Engineer: The target is an HTH marR-type domain-containing protein from Gammaproteobacteria, with this sequence: MSHFDLTVSQFDVLTGIESLGDKATPKEVAKRLLVTKGNITSVTRRLLERGLIHQKSHALDKRSIILELTDSGKSLLANAKLAAKQFVAQQLAPFSQSDVDLVGNLMQQMRSHLNSKDFDFAVQGIVSQHTSEQMNLSSMDTPQ

The starting minibinder is: SKMDEKELKIFEDAIYIAKKLNKDNSEESEEKLIELIYKLAEKIEKESGSGSGSSKKGKAAIALALLFIVYKFFLDN

This is the structural model for those sequences.
Amino acid sequence: MSHFDLTVSQFDVLTGIESLGDKATPKEVAKRLLVTKGNITSVTRRLLERGLIHQKSHALDKRSIILELTDSGKSLLANAKLAAKQFVAQQLAPFSQSDVDLVGNLMQQMRSHLNSKDFDFAVQGIVSQHTSEQMNLSSMDTPQ
Amino acid sequence: SKMDEKELKIFEDAIYIAKKLNKDNSEESEEKLIELIYKLAEKIEKESGSGSGSSKKGKAAIALALLFIVYKFFLDN
Repeated sequence: MSHFDLTVSQFDVLTGIESLGDKATPKEVAKRLLVTKGNITSVTRRLLERGLIHQKSHALDKRSIILELTDSGKSLLANAKLAAKQFVAQQLAPFSQSDVDLVGNLMQQMRSHLNSKDFDFAVQGIVSQHTSEQMNLSSMDTPQ
Repeated sequence: SKMDEKELKIFEDAIYIAKKLNKDNSEESEEKLIELIYKLAEKIEKESGSGSGSSKKGKAAIALALLFIVYKFFLDN
């Protein structure tokens, strides 16, 4: 993503803001991207500094903010999406359209399987993490 | 076109899969990530009840190569 003038985290956040529209609070973006709210705060601060997003008050809760792409943010994201499409197309160029479709379907199924496993793992991990969070409240870092 | 949207979806799915596997595995290595991706693809093939064949192994290898490239090239930023 350095060749696209964006980090992967910045690309993910911009895409998430675009997808969520009027629901694009930092919490909802973090949930969509499987990252903490603290990580979203760091990335959004840099995107704000770059003029790629701006924030406005939430219509129903003035303490909450909504993130929106600026015109510059929309243009940069569109260019990054085009570059990502071209990158994948180059990697898949030797293969037929039917092979590309099957690869895409396989990857979608892999993503769905990981979401299903993540749900079951998260339920069991909530019990274990509840104990660990009580011991590690001062650290939001991943313990080693 | 439909192709443009498919490639973007593949790219986005590759990022998600690589991030999820990386997050879920505390001991990270290229070889371990490759192994987990291959095992996941095999599990999906078994669950769909599909017939055997080199074509399914070929598609898993393509998905693995894309995920490895995404992991190496993009997730280090």

Analyst: All the structures and binding effects that follow are computed, not measured.

Engineer: The first trial is K43A, in the binder's second helix. What does it do?

Analyst: It is predicted to impair binding. Neither lysine nor alanine holds a steady target contact here, but the binder shifts position. Its Ile44 loses the target's Gln109 and His113, and its Leu66 loses Gln91, although its Lys20 picks up Leu34. The cost may therefore be indirect. The starting design remains the parent, the best design so far, against which the next trial is judged.

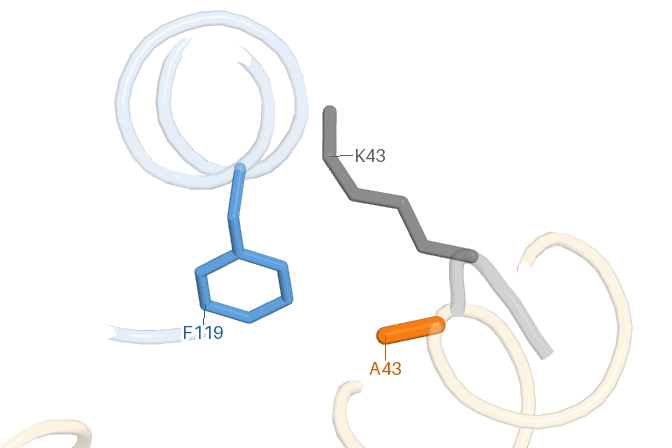
K43A, with the old binder laid onto the new pose, the old side chain in gray, the new one in orange and the target's Phe119 in blue. Only one of the repeated predictions is pictured each time, with dashes for its possible hydrogen bonds; some don't hold up in repeat predictions, and the text doesn't count them.

Engineer: What about I10W, in the first helix?

Analyst: Predicted binding is much weaker. The binder's Ile10 rests against the target's Val88, Gly104 and Met107, whereas with tryptophan no reliable bound arrangement emerges. Glycine's lack of a side chain lets a partner helix come close, and the large, rigid indole ring probably cannot fit in that space.

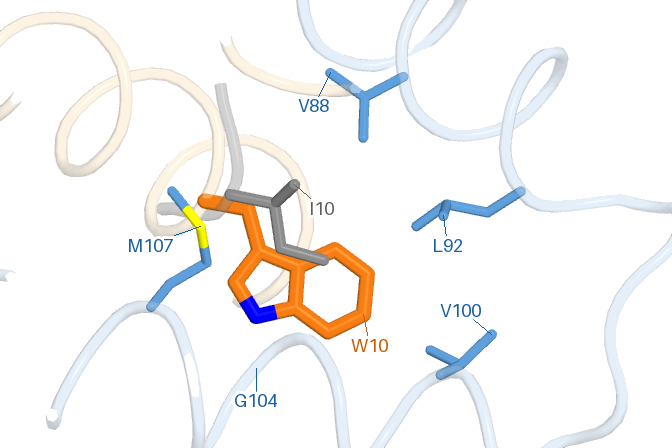
I10W beside the target's Val88, Leu92, Val100, Gly104 and Met107.

Engineer: How does M3E fare, near the binder's N-terminus?

Analyst: This variant is expected to be a weaker binder. Methionine lies against the target's Gln97, and glutamate keeps that contact while adding a hydrogen bond to it. Farther away, the binder's Phe74 loses the target's Phe4. A hydrogen bond at the edge of an interface competes with water, so it may be worth less than the packing given up.

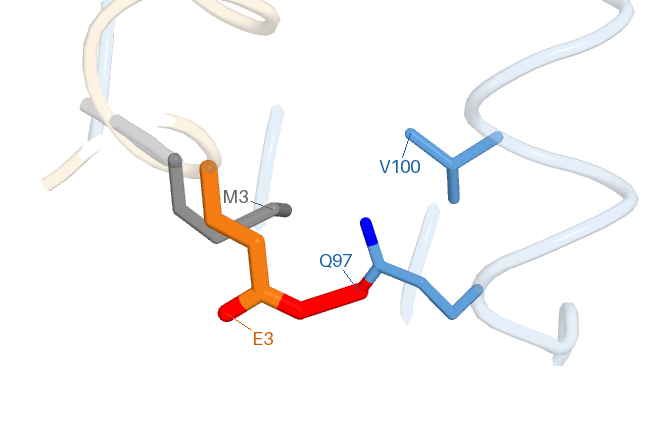
M3E with the target's Gln97 and Val100.

Engineer: And E45L, in the second helix?

Analyst: That replacement is expected to enhance affinity. Glutamate makes no lasting contact with the target, while leucine reaches its Leu106, which the binder's neighboring Ile44 already touches in the starting design. Trading a charge for a nonpolar side chain plausibly extends the hydrophobic seam between the helices. E45L is carried forward in the new parent.

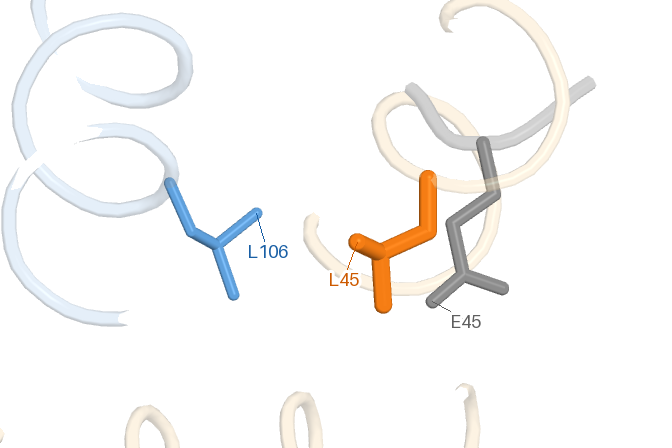
E45L and the target's Leu106.

Engineer: What happens with K19Y, in the first helix?

Analyst: Predicted binding is about the same. Lysine forms a salt bridge with the target's Asp12, and tyrosine gives that up to lean on its Val35. The binder's Asp24 and Leu36 also gain contacts with the target's Phe119 and Ile126, respectively. The new packing seems to balance the lost charge pair, and the parent keeps its lysine.

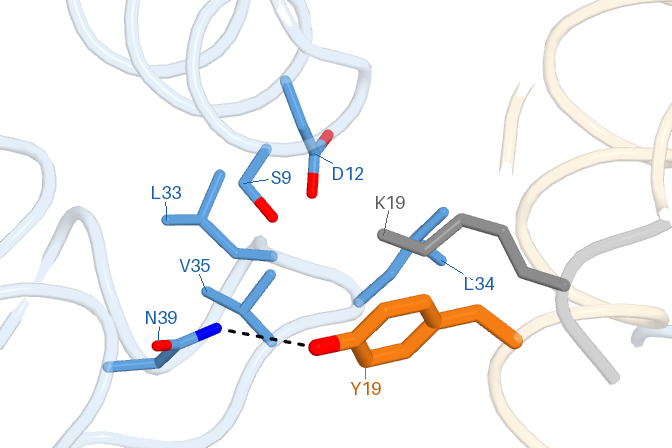
K19Y among the target's Ser9, Asp12, Leu33, Leu34, Val35 and Asn39.

Engineer: Next is F11I, in the same helix.

Analyst: It is expected to reduce affinity. The binder's Phe11 sits among the target's own Phe11, Ala84, Phe87 and Val88. Isoleucine keeps Ala84 and Val88 but reaches neither aromatic ring. The binder's Ile10 also loses Val88, while its Phe74 gains the target's Phe11. Being hydrophobic is apparently not enough here, and the reach and flat face of the ring probably matter.

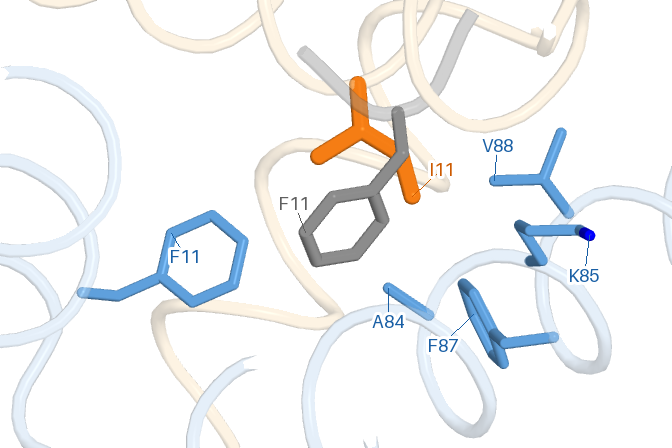
F11I with the target's Phe11, Ala84, Lys85, Phe87 and Val88.

Engineer: What does D13L do, a little farther along?

Analyst: It is predicted to impair binding severely. The binder's Asp13 lies against the target's Met107 and Arg111 and forms a salt bridge with the arginine. Leucine still touches both and adds Gln108, but it cannot pair with a charge. The binder's Ile17 loses Arg111 as well. The likely problem is that a positive group now faces a nonpolar side chain where it had an acidic partner.

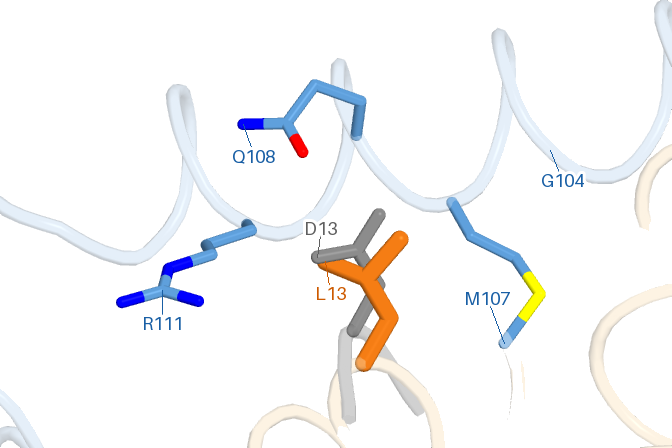
D13L facing the target's Gly104, Met107, Gln108 and Arg111.

Engineer: How does I10F compare with the parent?

Analyst: Predicted binding is weaker. Phenylalanine retains isoleucine's contacts with the target's Val88, Gly104 and Met107, and extends to Leu92, Val100 and Val103. Touching more residues need not mean fitting better, though. Together with the larger loss for tryptophan, this suggests a snug site that tolerates increasing bulk poorly.

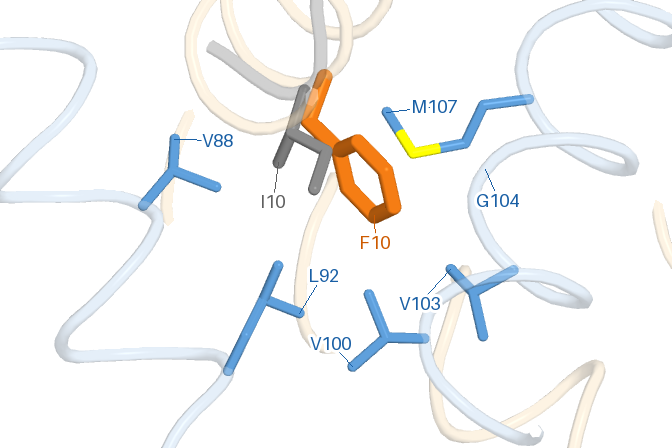
I10F among the target's Val88, Leu92, Val100, Val103, Gly104 and Met107.

Engineer: And I17P, also in the first helix?

Analyst: The result is expected to be a far weaker binder. The binder's Ile17 nestles against the target's Met107, Met110, Arg111 and Leu114, and with proline the complex cannot be placed with any confidence. Proline lacks the backbone NH needed for a helical hydrogen bond, so it probably distorts the helix as well as removing isoleucine's packing. This trial cannot separate those effects.

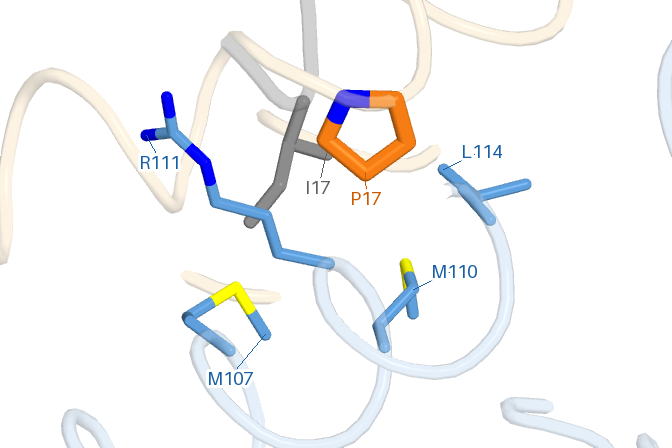
I17P beside the target's Met107, Met110, Arg111 and Leu114.

Engineer: Moving to the third helix, what about F73Y?

Analyst: It is expected to leave affinity essentially unchanged. Phenylalanine rests on the target's Met1, which tyrosine only grazes, and the binder's Tyr16 loses its packing against Asn115. The added hydroxyl finds no evident partner, and the parent stays as it is.

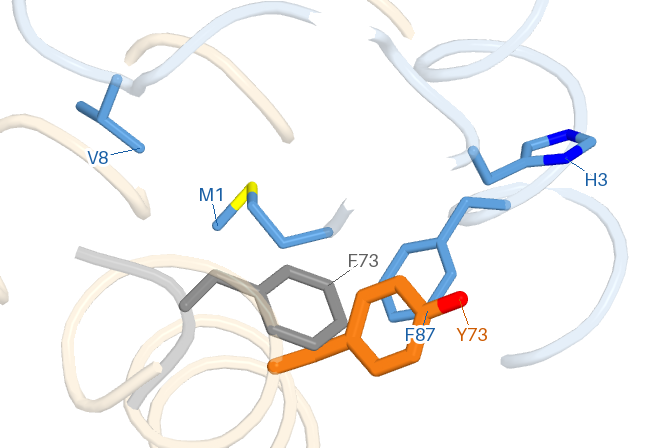
F73Y near the target's Met1, His3, Val8 and Phe87.

Engineer: What is the effect of D13S?

Analyst: This replacement is predicted to impair binding. Serine keeps aspartate's packing on the target's Met107 and Arg111, and exchanges the salt bridge for hydrogen bonds to Gln108 and Arg111. Elsewhere, the binder's Leu21, Ala41 and Leu66 lose the target's Leu114, Leu106 and Gln91, respectively. The loss is smaller than with leucine, which suggests that a neutral polar group can partly stand in for the negative charge.

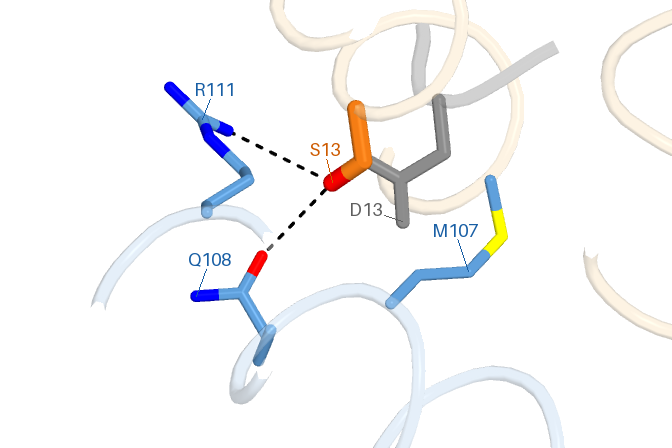
D13S with the target's Met107, Gln108 and Arg111.

Engineer: And F73L?

Analyst: Predicted binding hardly changes. Where phenylalanine touches the target's Met1, leucine settles against its Phe87, one nonpolar contact in exchange for another. Since tyrosine also makes little difference, this binder position seems tolerant and does not appear to need a ring. The parent retains phenylalanine.

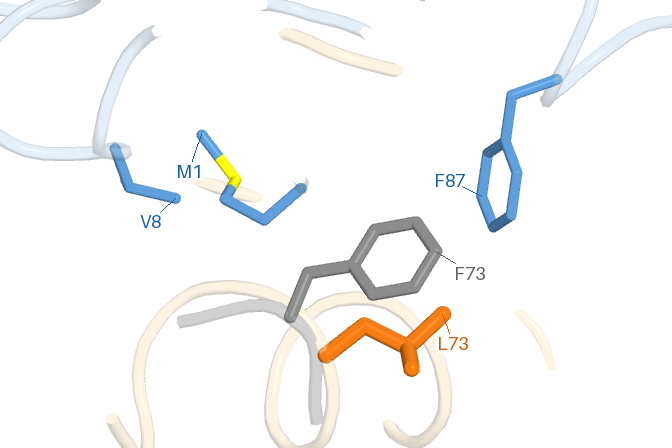
F73L near the target's Met1, Val8 and Phe87.

Engineer: What comes of L67I, also in the third helix?

Analyst: It is predicted to improve binding. Leucine touches the target's Met107, and isoleucine touches both Met107 and Met110. The side chains are the same size, but isoleucine branches closer to the backbone, which may suit the surface these methionines form. The gain comes even though the binder's Ile15 loses the target's Phe11, its Ala41 loses Leu106, and its Lys59 loses a salt bridge with Asp99. L67I joins E45L in the parent.

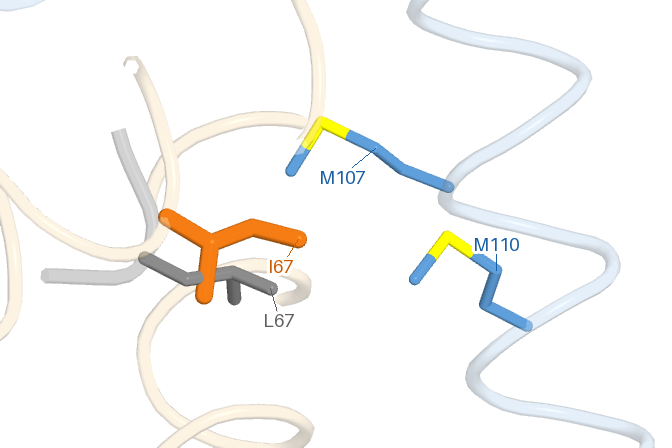
L67I against the target's Met107 and Met110.

Engineer: The next trial combines K19Y, A60I and N77D. How does it fare?

Analyst: The combination is expected to be a stronger binder. At binder position 19, the salt bridge to the target's Asp12 again disappears. This time tyrosine packs against the target's Val35 and Thr36, and makes hydrogen bonds to Thr36 and to the backbone at Thr36 and Lys37. In the binder's third helix, Ile60 only brushes the target's Leu106, as alanine does. At its C-terminus, neither asparagine nor aspartate holds a steady contact. The binder's Glu12 also gains the target's Leu34, while its Lys20 loses Leu114.

Engineer: Can the effect be assigned to one of them?

Analyst: No. Tyrosine shows the clearest change, and a loop suits it chemically by offering free backbone groups to its hydroxyl. But K19Y alone makes little difference in the earlier parent, and the other replacements are never tried separately. All three are carried forward.

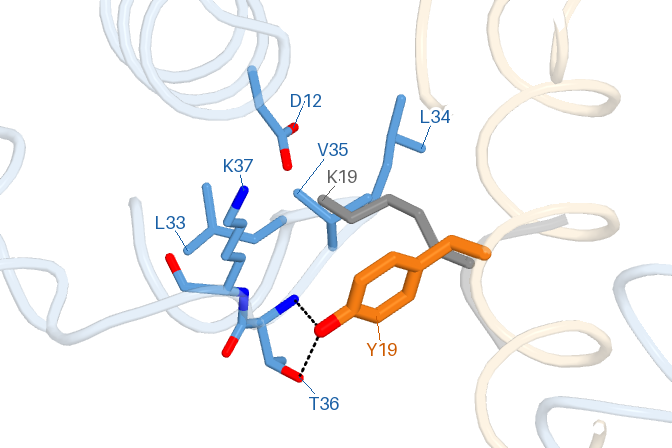
K19Y beside the target's Asp12, Leu33, Leu34, Val35, Thr36 and Lys37.

Engineer: What about A63G, in the third helix?

Analyst: It is expected to reduce affinity sharply. Alanine lightly touches the target's Val103, Leu106 and Met107, while glycine grazes only Val103. The binder's Glu12, Lys43 and Val70 lose the target's Leu34, His113 and Phe87, respectively, although new contacts form with its Val8, Leu106 and Leu114. Alanine's light contacts hardly explain so large an effect. Glycine favors helices much less, so it may loosen this one as well as leave a small gap.

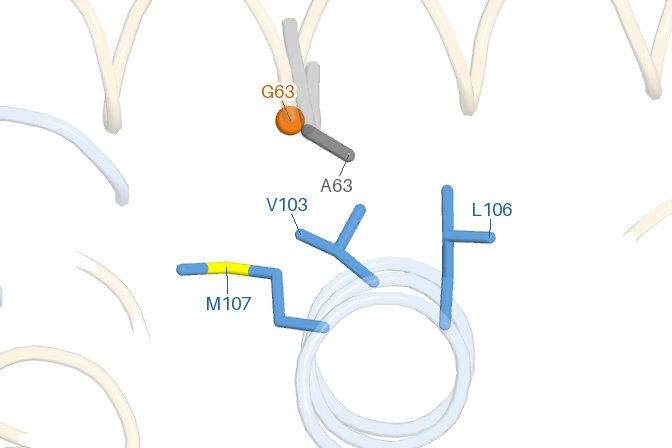
A63G facing the target's Val103, Leu106 and Met107.

Engineer: And F11Y, I17V and A63L together?

Analyst: Predicted binding is far weaker. The binder's Tyr11 keeps the target's Ala84 and Val88 but trades the target's Phe11 for Phe87. Its shorter Val17 holds Met110, Arg111 and Leu114 but loses Met107. Its Leu63 presses on Leu106, Met107 and Met110, where alanine makes only light contact with that helix. Elsewhere, the binder's Ile10, Ala41 and Val70 lose the target's Met107, Met110 and Phe87, respectively, while its Ala14 and Tyr16 gain Met107 and Val35. A buried hydroxyl, a gap or crowding could each contribute, and no single replacement can be blamed.

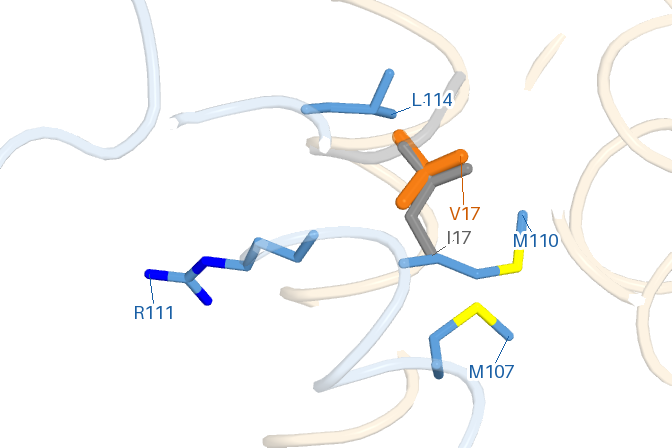
I17V, with the old binder laid onto the new pose, beside the target's Met107, Met110, Arg111 and Leu114.

Engineer: What does S52F do, in the loop between the binder's second and third helices?

Analyst: It is predicted to leave binding about where it is. Neither serine nor phenylalanine makes a steady contact with the target, so the ring presumably has nothing to gain there. The parent is kept.

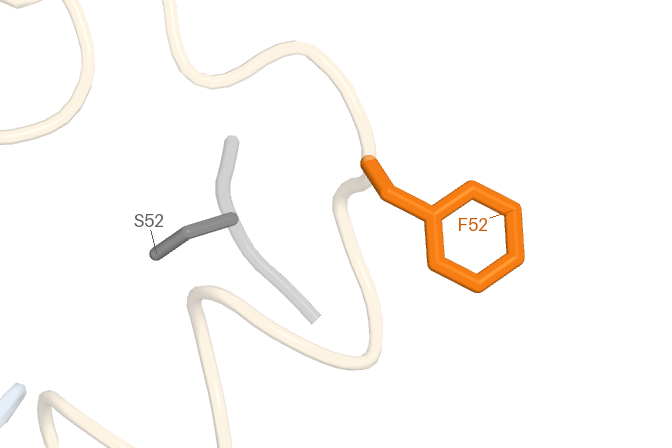
S52F, with the old binder laid onto the new pose and no target residue close enough to be drawn.

Engineer: Which design is best overall?

Analyst: The one carrying K19Y, E45L, A60I, L67I and N77D. It is expected to be a much stronger binder than the starting design, and its interface is predicted with confidence. Its sequence is: SKMDEKELKIFEDAIYIAYKLNKDNSEESEEKLIELIYKLAEKILKESGSGSGSSKKGKIAIALALIFIVYKFFLDD

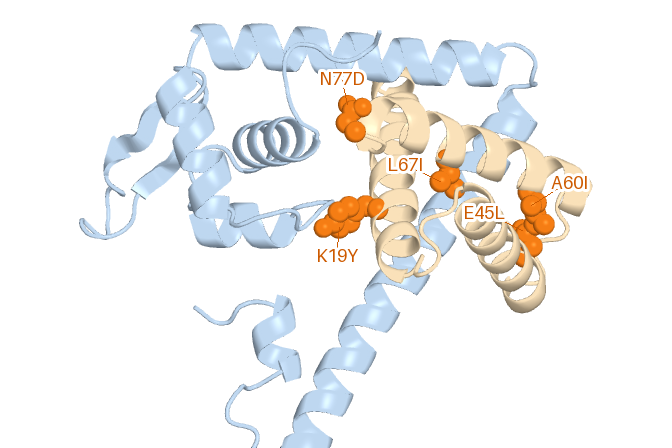
The whole final complex, with the target in pale blue, the binder in pale orange and the side chains that differ from the start as orange spheres.

Engineer: So what does this target want from a binder?

Analyst: The predictions favor closely fitted nonpolar side chains along the target's Leu106, Met107, Met110 and Leu114. The binder supplies them through Ile17, Leu40, Ile44, Leu45 and Ile67, with alanine preferred to glycine at position 63. Against the target's Val88 and Gly104, binder position 10 does better with isoleucine than with an aromatic ring, whereas position 11 prefers phenylalanine to isoleucine beside the target's Phe11 and Ala84.

The clearest polar preference is aspartate at binder position 13, paired with the target's Arg111. Tyrosine at binder position 19 can engage the target's loop from Val35 to Lys37, though its own contribution is uncertain. Binder positions 52 and 73 tolerate the replacements tried.

The predictions argue against extra bulk at binder position 10, losing the charge at 13, and putting proline or glycine into the contacting helices. They also advise care at the edges, where M3E and K43A both weaken predicted binding.